Changing a minibinder against a bacterial ribonuclease P protein

Target, the protein component of ribonuclease P: METDGLERFPKEERISKWKEIERVLREGESLRGSFFTLFIRRAERRRFGILTKKIKGGVKRNKLRRRLREIYRKEKKWMEDGIEIVVVVGKEALEKTYWELREEFLGLLKKGGYWKGPS

Starting binder: DDDDEAEILIMIFLRNLLDKLAKKGKKKIKISARELIKAFDEELAKRPGMPEDVKEEVREEFRKMIGGPDYYDYDELEQLIDNLAADFDYDDD

The predicted pose of the binder on its target:
Amino acid sequence: METDGLERFPKEERISKWKEIERVLREGESLRGSFFTLFIRRAERRRFGILTKKIKGGVKRNKLRRRLREIYRKEKKWMEDGIEIVVVVGKEALEKTYWELREEFLGLLKKGGYWKGPS
Amino acid sequence: DDDDEAEILIMIFLRNLLDKLAKKGKKKIKISARELIKAFDEELAKRPGMPEDVKEEVREEFRKMIGGPDYYDYDELEQLIDNLAADFDYDDD
Repeated sequence: METDGLERFPKEERISKWKEIERVLREGESLRGSFFTLFIRRAERRRFGILTKKIKGGVKRNKLRRRLREIYRKEKKWMEDGIEIVVVVGKEALEKTYWELREEFLGLLKKGGYWKGPS
Repeated sequence: DDDDEAEILIMIFLRNLLDKLAKKGKKKIKISARELIKAFDEELAKRPGMPEDVKEEVREEFRKMIGGPDYYDYDELEQLIDNLAADFDYDDD
């Protein structure tokens, strides 16, 4: 398959330090959805981070993070270059399918003008 | 998830406020709830892309959190931040 092995979500694209997450939250445009909110700032490189809210259990949090990372990895080629995204996501997303999460994610990107892919 | 956005924005505002107070050596200051609400309103005004109805929801959430004529000292504001931060988890890898 094309481009997914070791380059799917490299460590350089991860926003994992609180100070860096906080910068995106402070400086970014917020795009409110039904079960998560995106905070997006223009930057020199593409990065993606996830902030979970009130989800007890590391297994549940990691499962949700894995799904959101998979959506980002597969769709990032269709996004604007040079944006940093933090997804703020609550327990409501645990019951959603991959497709439902993807539709909301892409819809918010389109609403904000960060989507370059097909309509 | 309406309260998620409000809680994030409130937490960021309070952290920036406390950082400024600490840098100025003003950890002994007390700030009224009214002064906090006014300062938060000014911060929201700096977000022209946010719809006004969303800003009003965020302001109301803040008022619920700190409402009344009470004063807040540095430690009480830090406790509010800690309470808000406890709701969120991030992957530190």

Nothing here is measured: every structure and every effect on binding is a computed prediction.

Round 1. Q: What's the verdict on changing the binder's isoleucine 12 to alanine and aspartate 89 to glutamate? A: Unfavourable, with weaker predicted binding. In the starting design, our baseline, Ile12 rests against target Glu22, Leu25 and Arg26 from the first helix, while Asp89 pairs its backbone with target Thr52. The variant cannot be placed reliably, so its contacts are unknown and both changes are dropped.

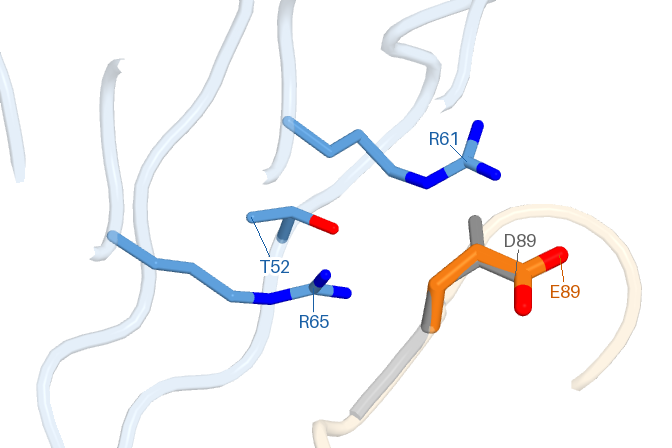
Aspartate 89 to glutamate near target Thr52, Arg61 and Arg65, with the old side chain gray, the new one orange and target residues blue. Dashes in these pictures mark polar contacts in a single prediction; the text counts only contacts that most of the models share.

Round 2. Q: Would alanine 85 to tyrosine with tyrosine 90 to isoleucine be a step backward? A: No, a large predicted step forward. Ala85, in the fourth helix, has no lasting contact, whereas Tyr85 reaches target Trp18 and hydrogen-bonds to Glu22. On the binder's strand, Ile90 keeps target Ser16, Trp18 and Leu51, trades Ile21 for Lys17, and bonds to Arg65 through its backbone. Binder Asp91 gains backbone pairing with target Ile50. The changes may cover Trp18 and seat the strand better, and together they become the baseline.

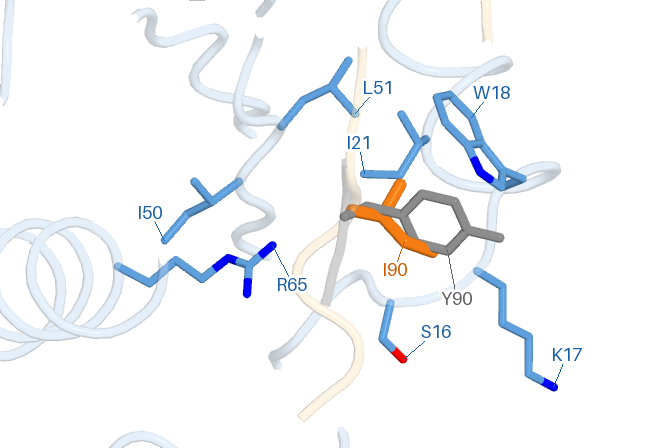
Tyrosine 90 to isoleucine among target Ser16, Lys17, Trp18, Ile21 and Leu51.

Round 3. Q: Do arginine 15 to glycine, arginine 47 to phenylalanine and valine 58 to glutamate improve binding? A: No, predicted binding is far worse. Arg15 and Val58 only graze the target, but Arg47 hydrogen-bonds from a loop to the backbone of target Leu25, Arg26 and Gly28. Phenylalanine cannot donate those bonds, and glycine may loosen the first helix. No dependable pose emerges to check either idea.

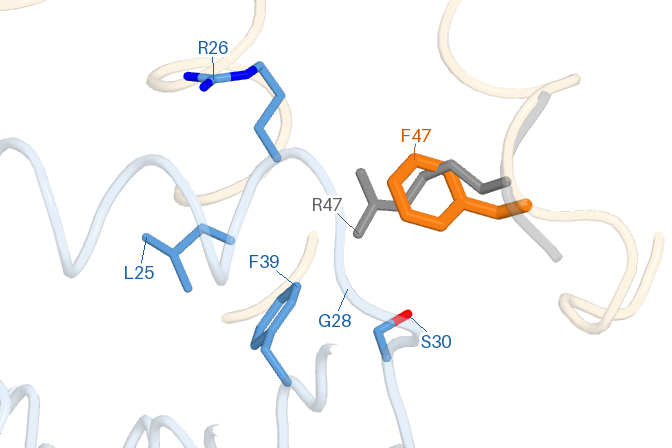
Arginine 47 to phenylalanine, overlaid on the baseline pose near target Leu25, Arg26 and Gly28.

Round 4. Q: What's the predicted effect of leucine 9 to glutamine, aspartate 87 to glutamate and aspartate 89 to asparagine? A: Negative. Position 9 still brushes target Phe39, Glu87 retains the salt bridge to target Lys54, and Asn89 keeps the backbone bonds to target Thr52. These contacts don't explain the decline, and the baseline stays.

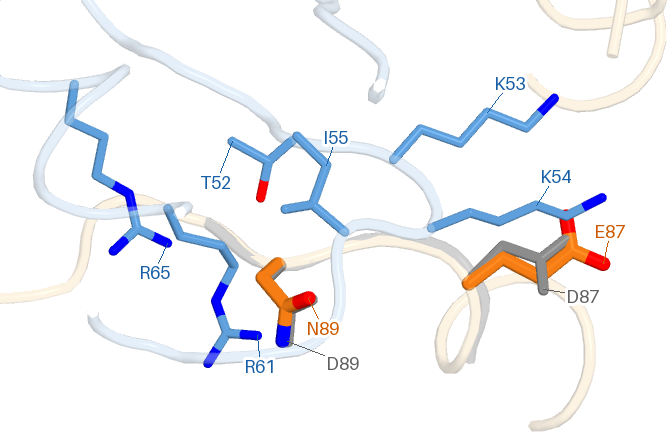
Aspartate 87 to glutamate and aspartate 89 to asparagine beside target Thr52, Lys53, Lys54 and Arg61.

Round 5. Q: How do methionine 11 to tyrosine and aspartate 91 to serine fare? A: Very unfavourably, with much weaker predicted binding. Met11 lies against target Trp18, and Asp91, just past the binder's strand, forms a salt bridge with target Arg69. Serine lacks that charge and tyrosine may crowd Trp18, though the variant's placement is too uncertain to tell.

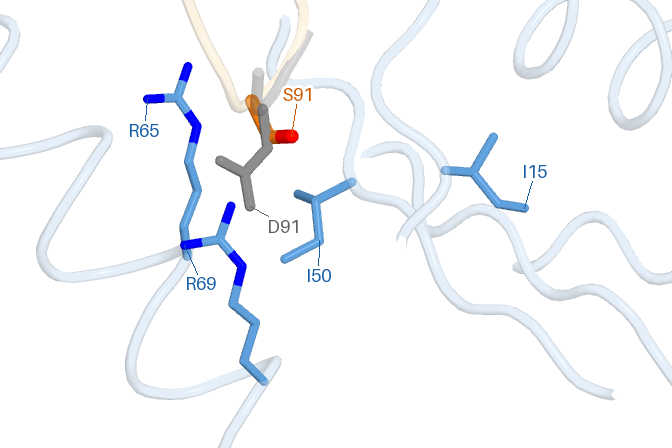
Aspartate 91 to serine near target Ile50, Arg65 and Arg69.

Round 6. Q: Would glutamate 5 to valine with isoleucine 90 to tryptophan set the binder back? A: Yes, predicted binding worsens sharply. Glu5 hydrogen-bonds to target Ser30 and pairs with Arg32, neither of which valine's side chain can do. Tryptophan may also be too bulky for Ile90's place beside target Trp18 and Leu51. The model finds no convincing pose.

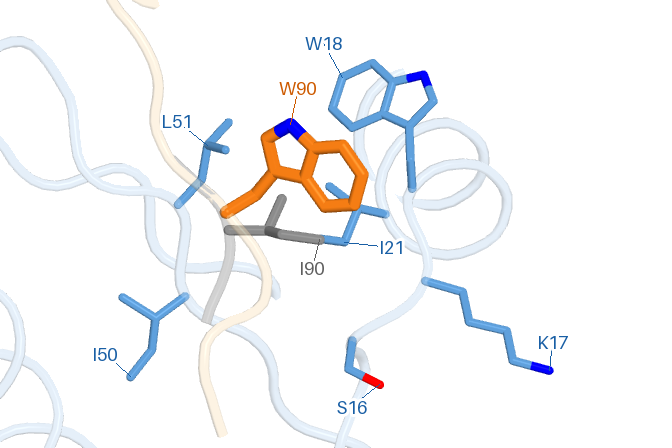
Isoleucine 90 to tryptophan among target Ser16, Lys17, Trp18 and Leu51.

Round 7. Q: Do aspartate 1 to glutamine, aspartate 4 to asparagine and phenylalanine 88 to tryptophan strengthen binding? A: Yes, predicted binding rises greatly. Asp1 sits near the like charge of target Glu92, whereas neutral Gln1 hydrogen-bonds to target Gly33, Thr37 and Glu92 and touches Phe35 and Phe36. Asn4 replaces a salt bridge to target Lys53 with a hydrogen bond. Trp88 keeps phenylalanine's contacts with target Trp18, Leu51 and Lys53 and adds Thr52 and Val88. Less repulsion and fuller packing plausibly contribute, and all three changes join the baseline.

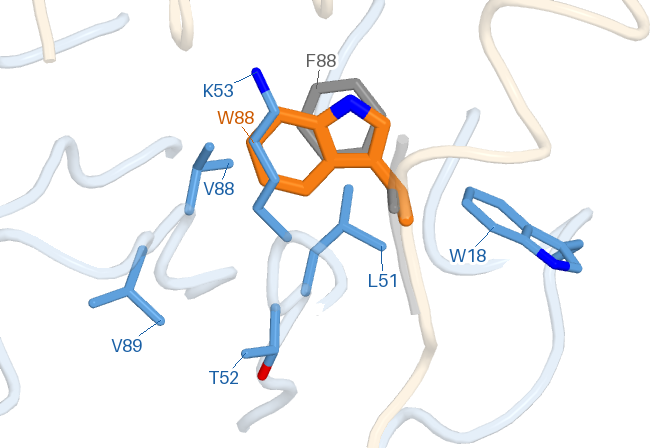
Phenylalanine 88 to tryptophan among target Trp18, Leu51, Thr52, Lys53 and Val88.

Round 8. Q: What's the predicted effect, of asparagine 4 to valine, aspartate 19 to arginine and aspartate 89 to glutamate? A: Negative. Val4 exchanges the bond to target Lys53 for contact with Val88. Position 19, previously out of steady contact, pairs with target Glu22 but approaches positive Arg26. Glu89 keeps the salt bridge to target Arg61 and adds one to Arg65, while binder Gln1 loses target Gly33, Phe36 and Thr37. The extra charge pairs apparently don't offset the costs.

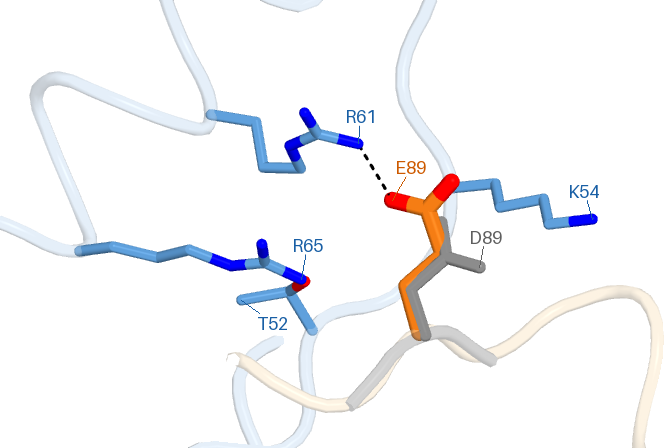
Aspartate 89 to glutamate beside target Thr52, Lys54, Arg61 and Arg65.

Round 9. Q: What's the verdict on glutamate 5 to glycine, tyrosine 85 to asparagine and aspartate 92 to histidine? A: Strongly unfavourable for predicted binding. Glycine removes the side chain that holds target Ser30 and Arg32, and asparagine lacks the ring that covers target Trp18. Asp92 only skims target Ser16, so the other changes are likelier causes, but the variant has no trustworthy pose.

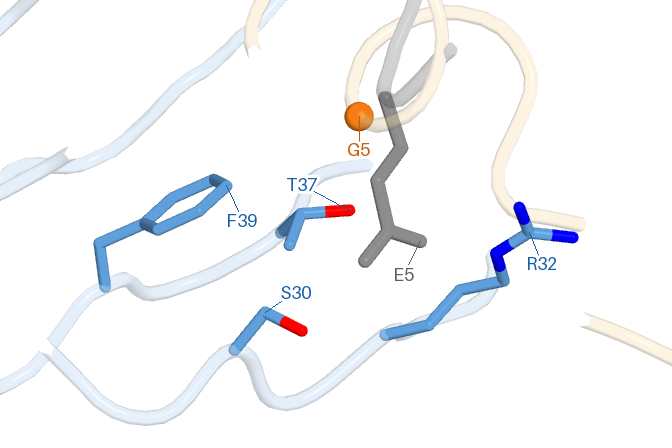
Glutamate 5 to glycine, overlaid on the baseline pose near target Ser30, Arg32 and Thr37.

Round 10. Q: Would leucine 9 to phenylalanine, arginine 47 to glutamine and aspartate 87 to glutamate be a step backward? A: Yes, a large one in the prediction. Position 9, despite growing, loses target Phe39. Gln47, shorter and uncharged, gives up arginine's bonds to the backbone of target Leu25, Arg26 and Gly28. Glu87 preserves the contacts with target Lys53 and Lys54, which points toward the other changes.

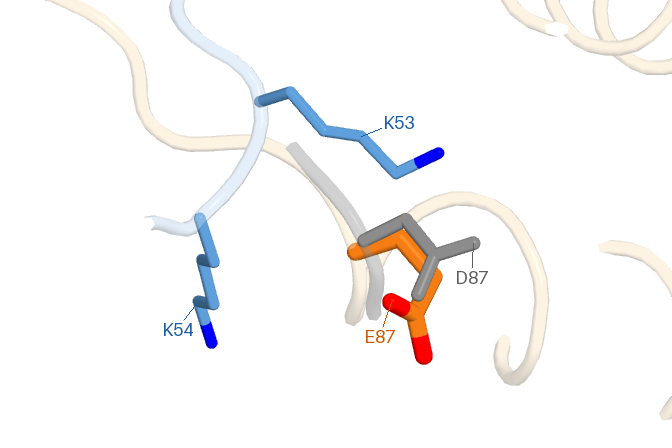
Aspartate 87 to glutamate beside target Lys53 and Lys54.

Round 11. Q: Do isoleucine 8 to methionine, arginine 47 to tyrosine and valine 58 to isoleucine help? A: No, modelled binding is much worse. Ile8 fills a hydrophobic patch of target Leu25, Phe39, Leu51 and Val88, which flexible methionine may fit less well. Tyrosine is unlikely to reproduce Arg47's bonds, while Val58 is peripheral. With no credible pose, these remain guesses.

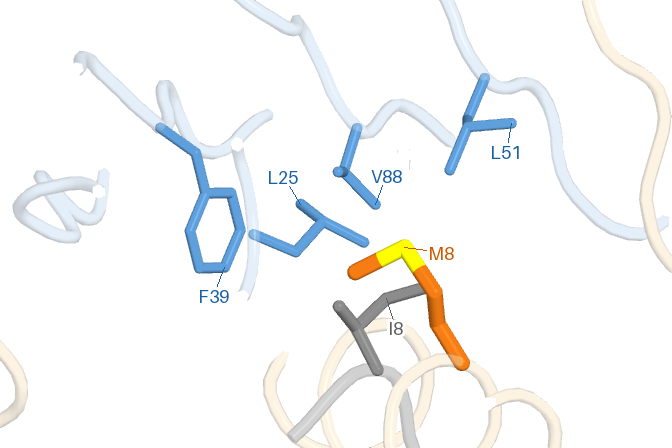
Isoleucine 8 to methionine among target Leu25, Phe39, Leu51 and Val88.

Round 12. Q: How do asparagine 16 to glutamate and aspartate 91 to glycine affect predicted binding? A: Negatively, and by a wide margin. Position 16 grazes target Arg26 either way. Gly91 loses both the salt bridge to target Arg69 and the backbone pairing with Ile50, and binder Asp89 lets go of target Arg65. The strand's end appears to lose its anchor.

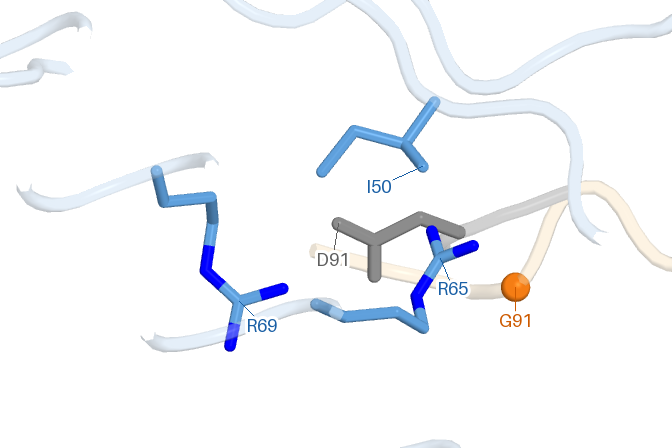
Aspartate 91 to glycine near target Ile50, Arg65 and Arg69.

Round 13. Q: What's the verdict on leucine 9 to valine with aspartate 19 to arginine? A: Unfavourable, with far weaker predicted binding. The shorter Val9 no longer reaches target Phe39, and binder Gln1 loses target Gly33 and Phe35. Arg19 again pairs with target Glu22, seemingly too little to compensate for a looser hold along the first helix.

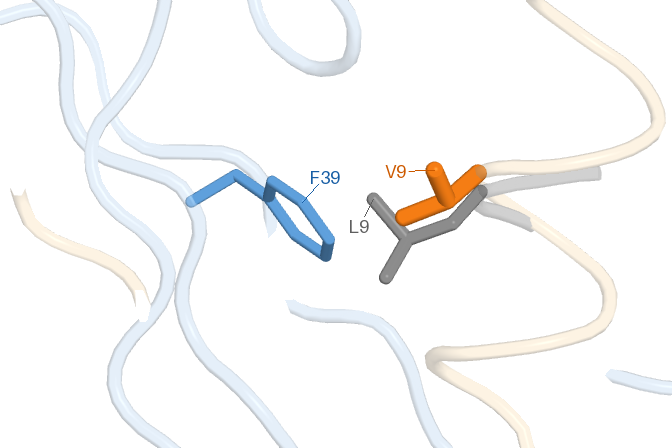
Leucine 9 to valine beside target Phe39.

Round 14. Q: Would asparagine 16 to glycine with aspartate 87 to glutamate be a step backward? A: No, the prediction is more like standing still. Gly16 gives up only a faint touch on target Arg26. Glu87 stops leaning on target Lys53 but keeps its backbone bond to Lys54, which needs no particular side chain. Both positions seem tolerant of these changes, and the baseline is retained.

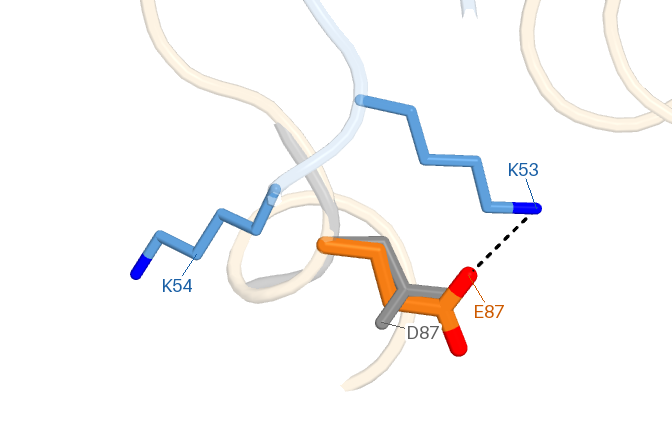
Aspartate 87 to glutamate next to target Lys53 and Lys54.

Round 15. Q: Do valine 54 to leucine, glutamate 57 to aspartate and aspartate 91 to phenylalanine make binding better? A: No, it is predicted to be far worse. In the third helix, Leu54 and Asp57 preserve the packing and salt bridge with target Arg32. Phe91 keeps the backbone pairing with target Ile50 but merely touches Arg69, and binder Gln1 loses several contacts. As with serine and glycine at 91, the missing negative charge is a plausible cause.

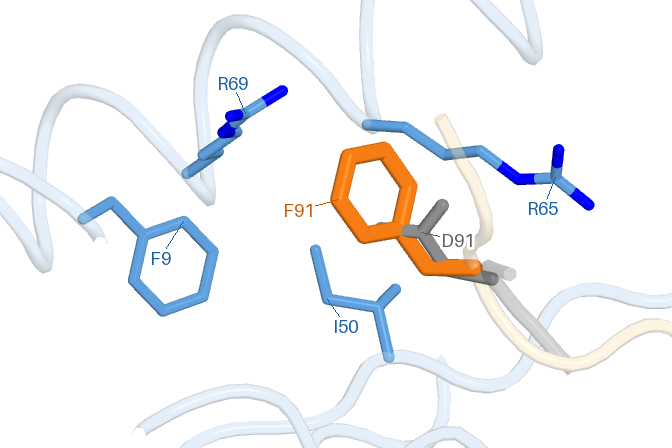
Aspartate 91 to phenylalanine near target Phe9, Ile50, Arg65 and Arg69.

Round 16. Q: What's the predicted effect of arginine 15 to alanine with arginine 47 to lysine? A: Negative. Ala15 loses only a glancing contact with target Glu22, and Lys47 still bonds to the backbone of target Leu25, Arg26 and Gly28. The contacts leave the drop unexplained, although lysine's amine may hold those carbonyls less well than arginine's broad guanidinium group.

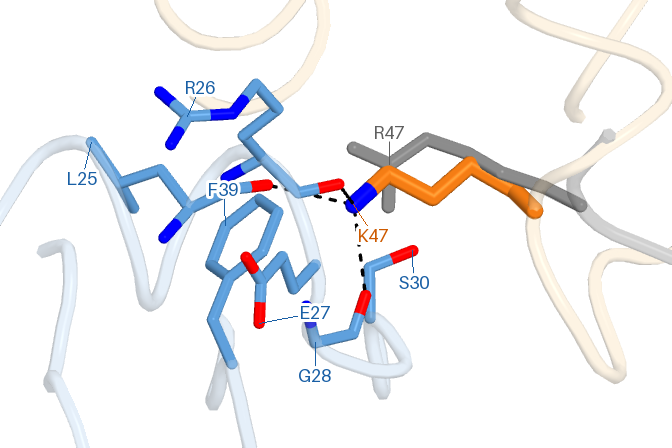
Arginine 47 to lysine beside target Leu25, Arg26 and Gly28.

Round 17. Q: What's the verdict on aspartate 2 to glutamate, leucine 9 to threonine and arginine 15 to aspartate? A: Unfavourable, with much weaker computed binding. Glutamate keeps the charge that Asp2 offers target Arg32, but threonine may fall short of target Phe39, and Asp15 could repel target Glu22. The pose is too uncertain to separate these effects.

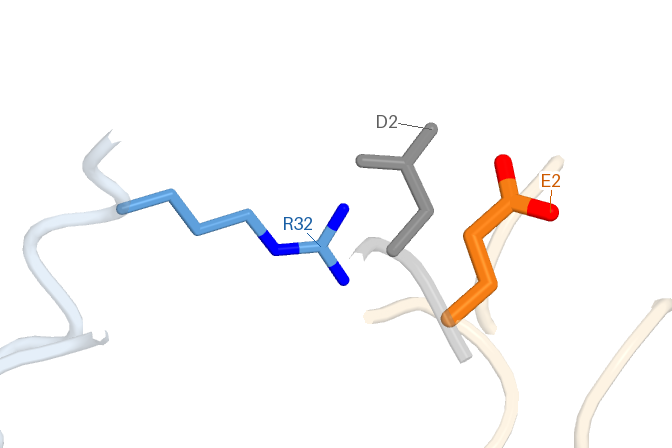
Aspartate 2 to glutamate beside target Arg32.

The best design is the round 7 baseline, carrying Gln1, Asn4, Tyr85, Trp88 and Ile90. It has a confidently modelled interface and is predicted to bind far better than the start.

Final binder: QDDNEAEILIMIFLRNLLDKLAKKGKKKIKISARELIKAFDEELAKRPGMPEDVKEEVREEFRKMIGGPDYYDYDELEQLIDNLYADWDIDDD

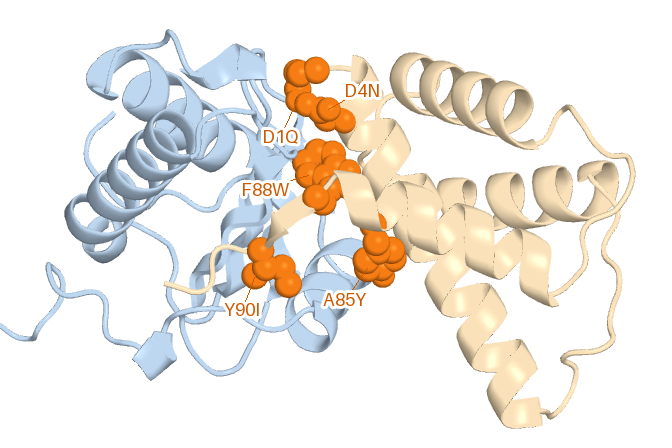
The final complex, with the target pale blue, the binder pale orange and side chains that differ from the start as orange spheres.

What does this target want? Since changes always come in groups, single-position preferences are inferences. The predictions favor hydrophobic cover for target Trp18, Leu25, Phe39, Leu51 and Val88, supplied by binder Ile8, Leu9, Met11, Tyr85, Trp88 and Ile90. Size seems to matter, with large rings suiting positions 85 and 88 and isoleucine suiting 90.

Around that core, they favor binder backbone paired with target Ile50, Thr52 and Lys54, and acids facing target arginines: Asp2, Glu5 and Glu57 at Arg32, Asp89 at Arg61, and Asp91 at Arg69. Binder position 47 does best as arginine, bonding to the target backbone, and position 1 as a neutral, polar residue beside target Glu92.

The predictions argue against removing the acid at binder positions 5 or 91, replacing Leu9, Arg47 or Asp89 even with close relatives, and adding salt bridges at the expense of existing contacts.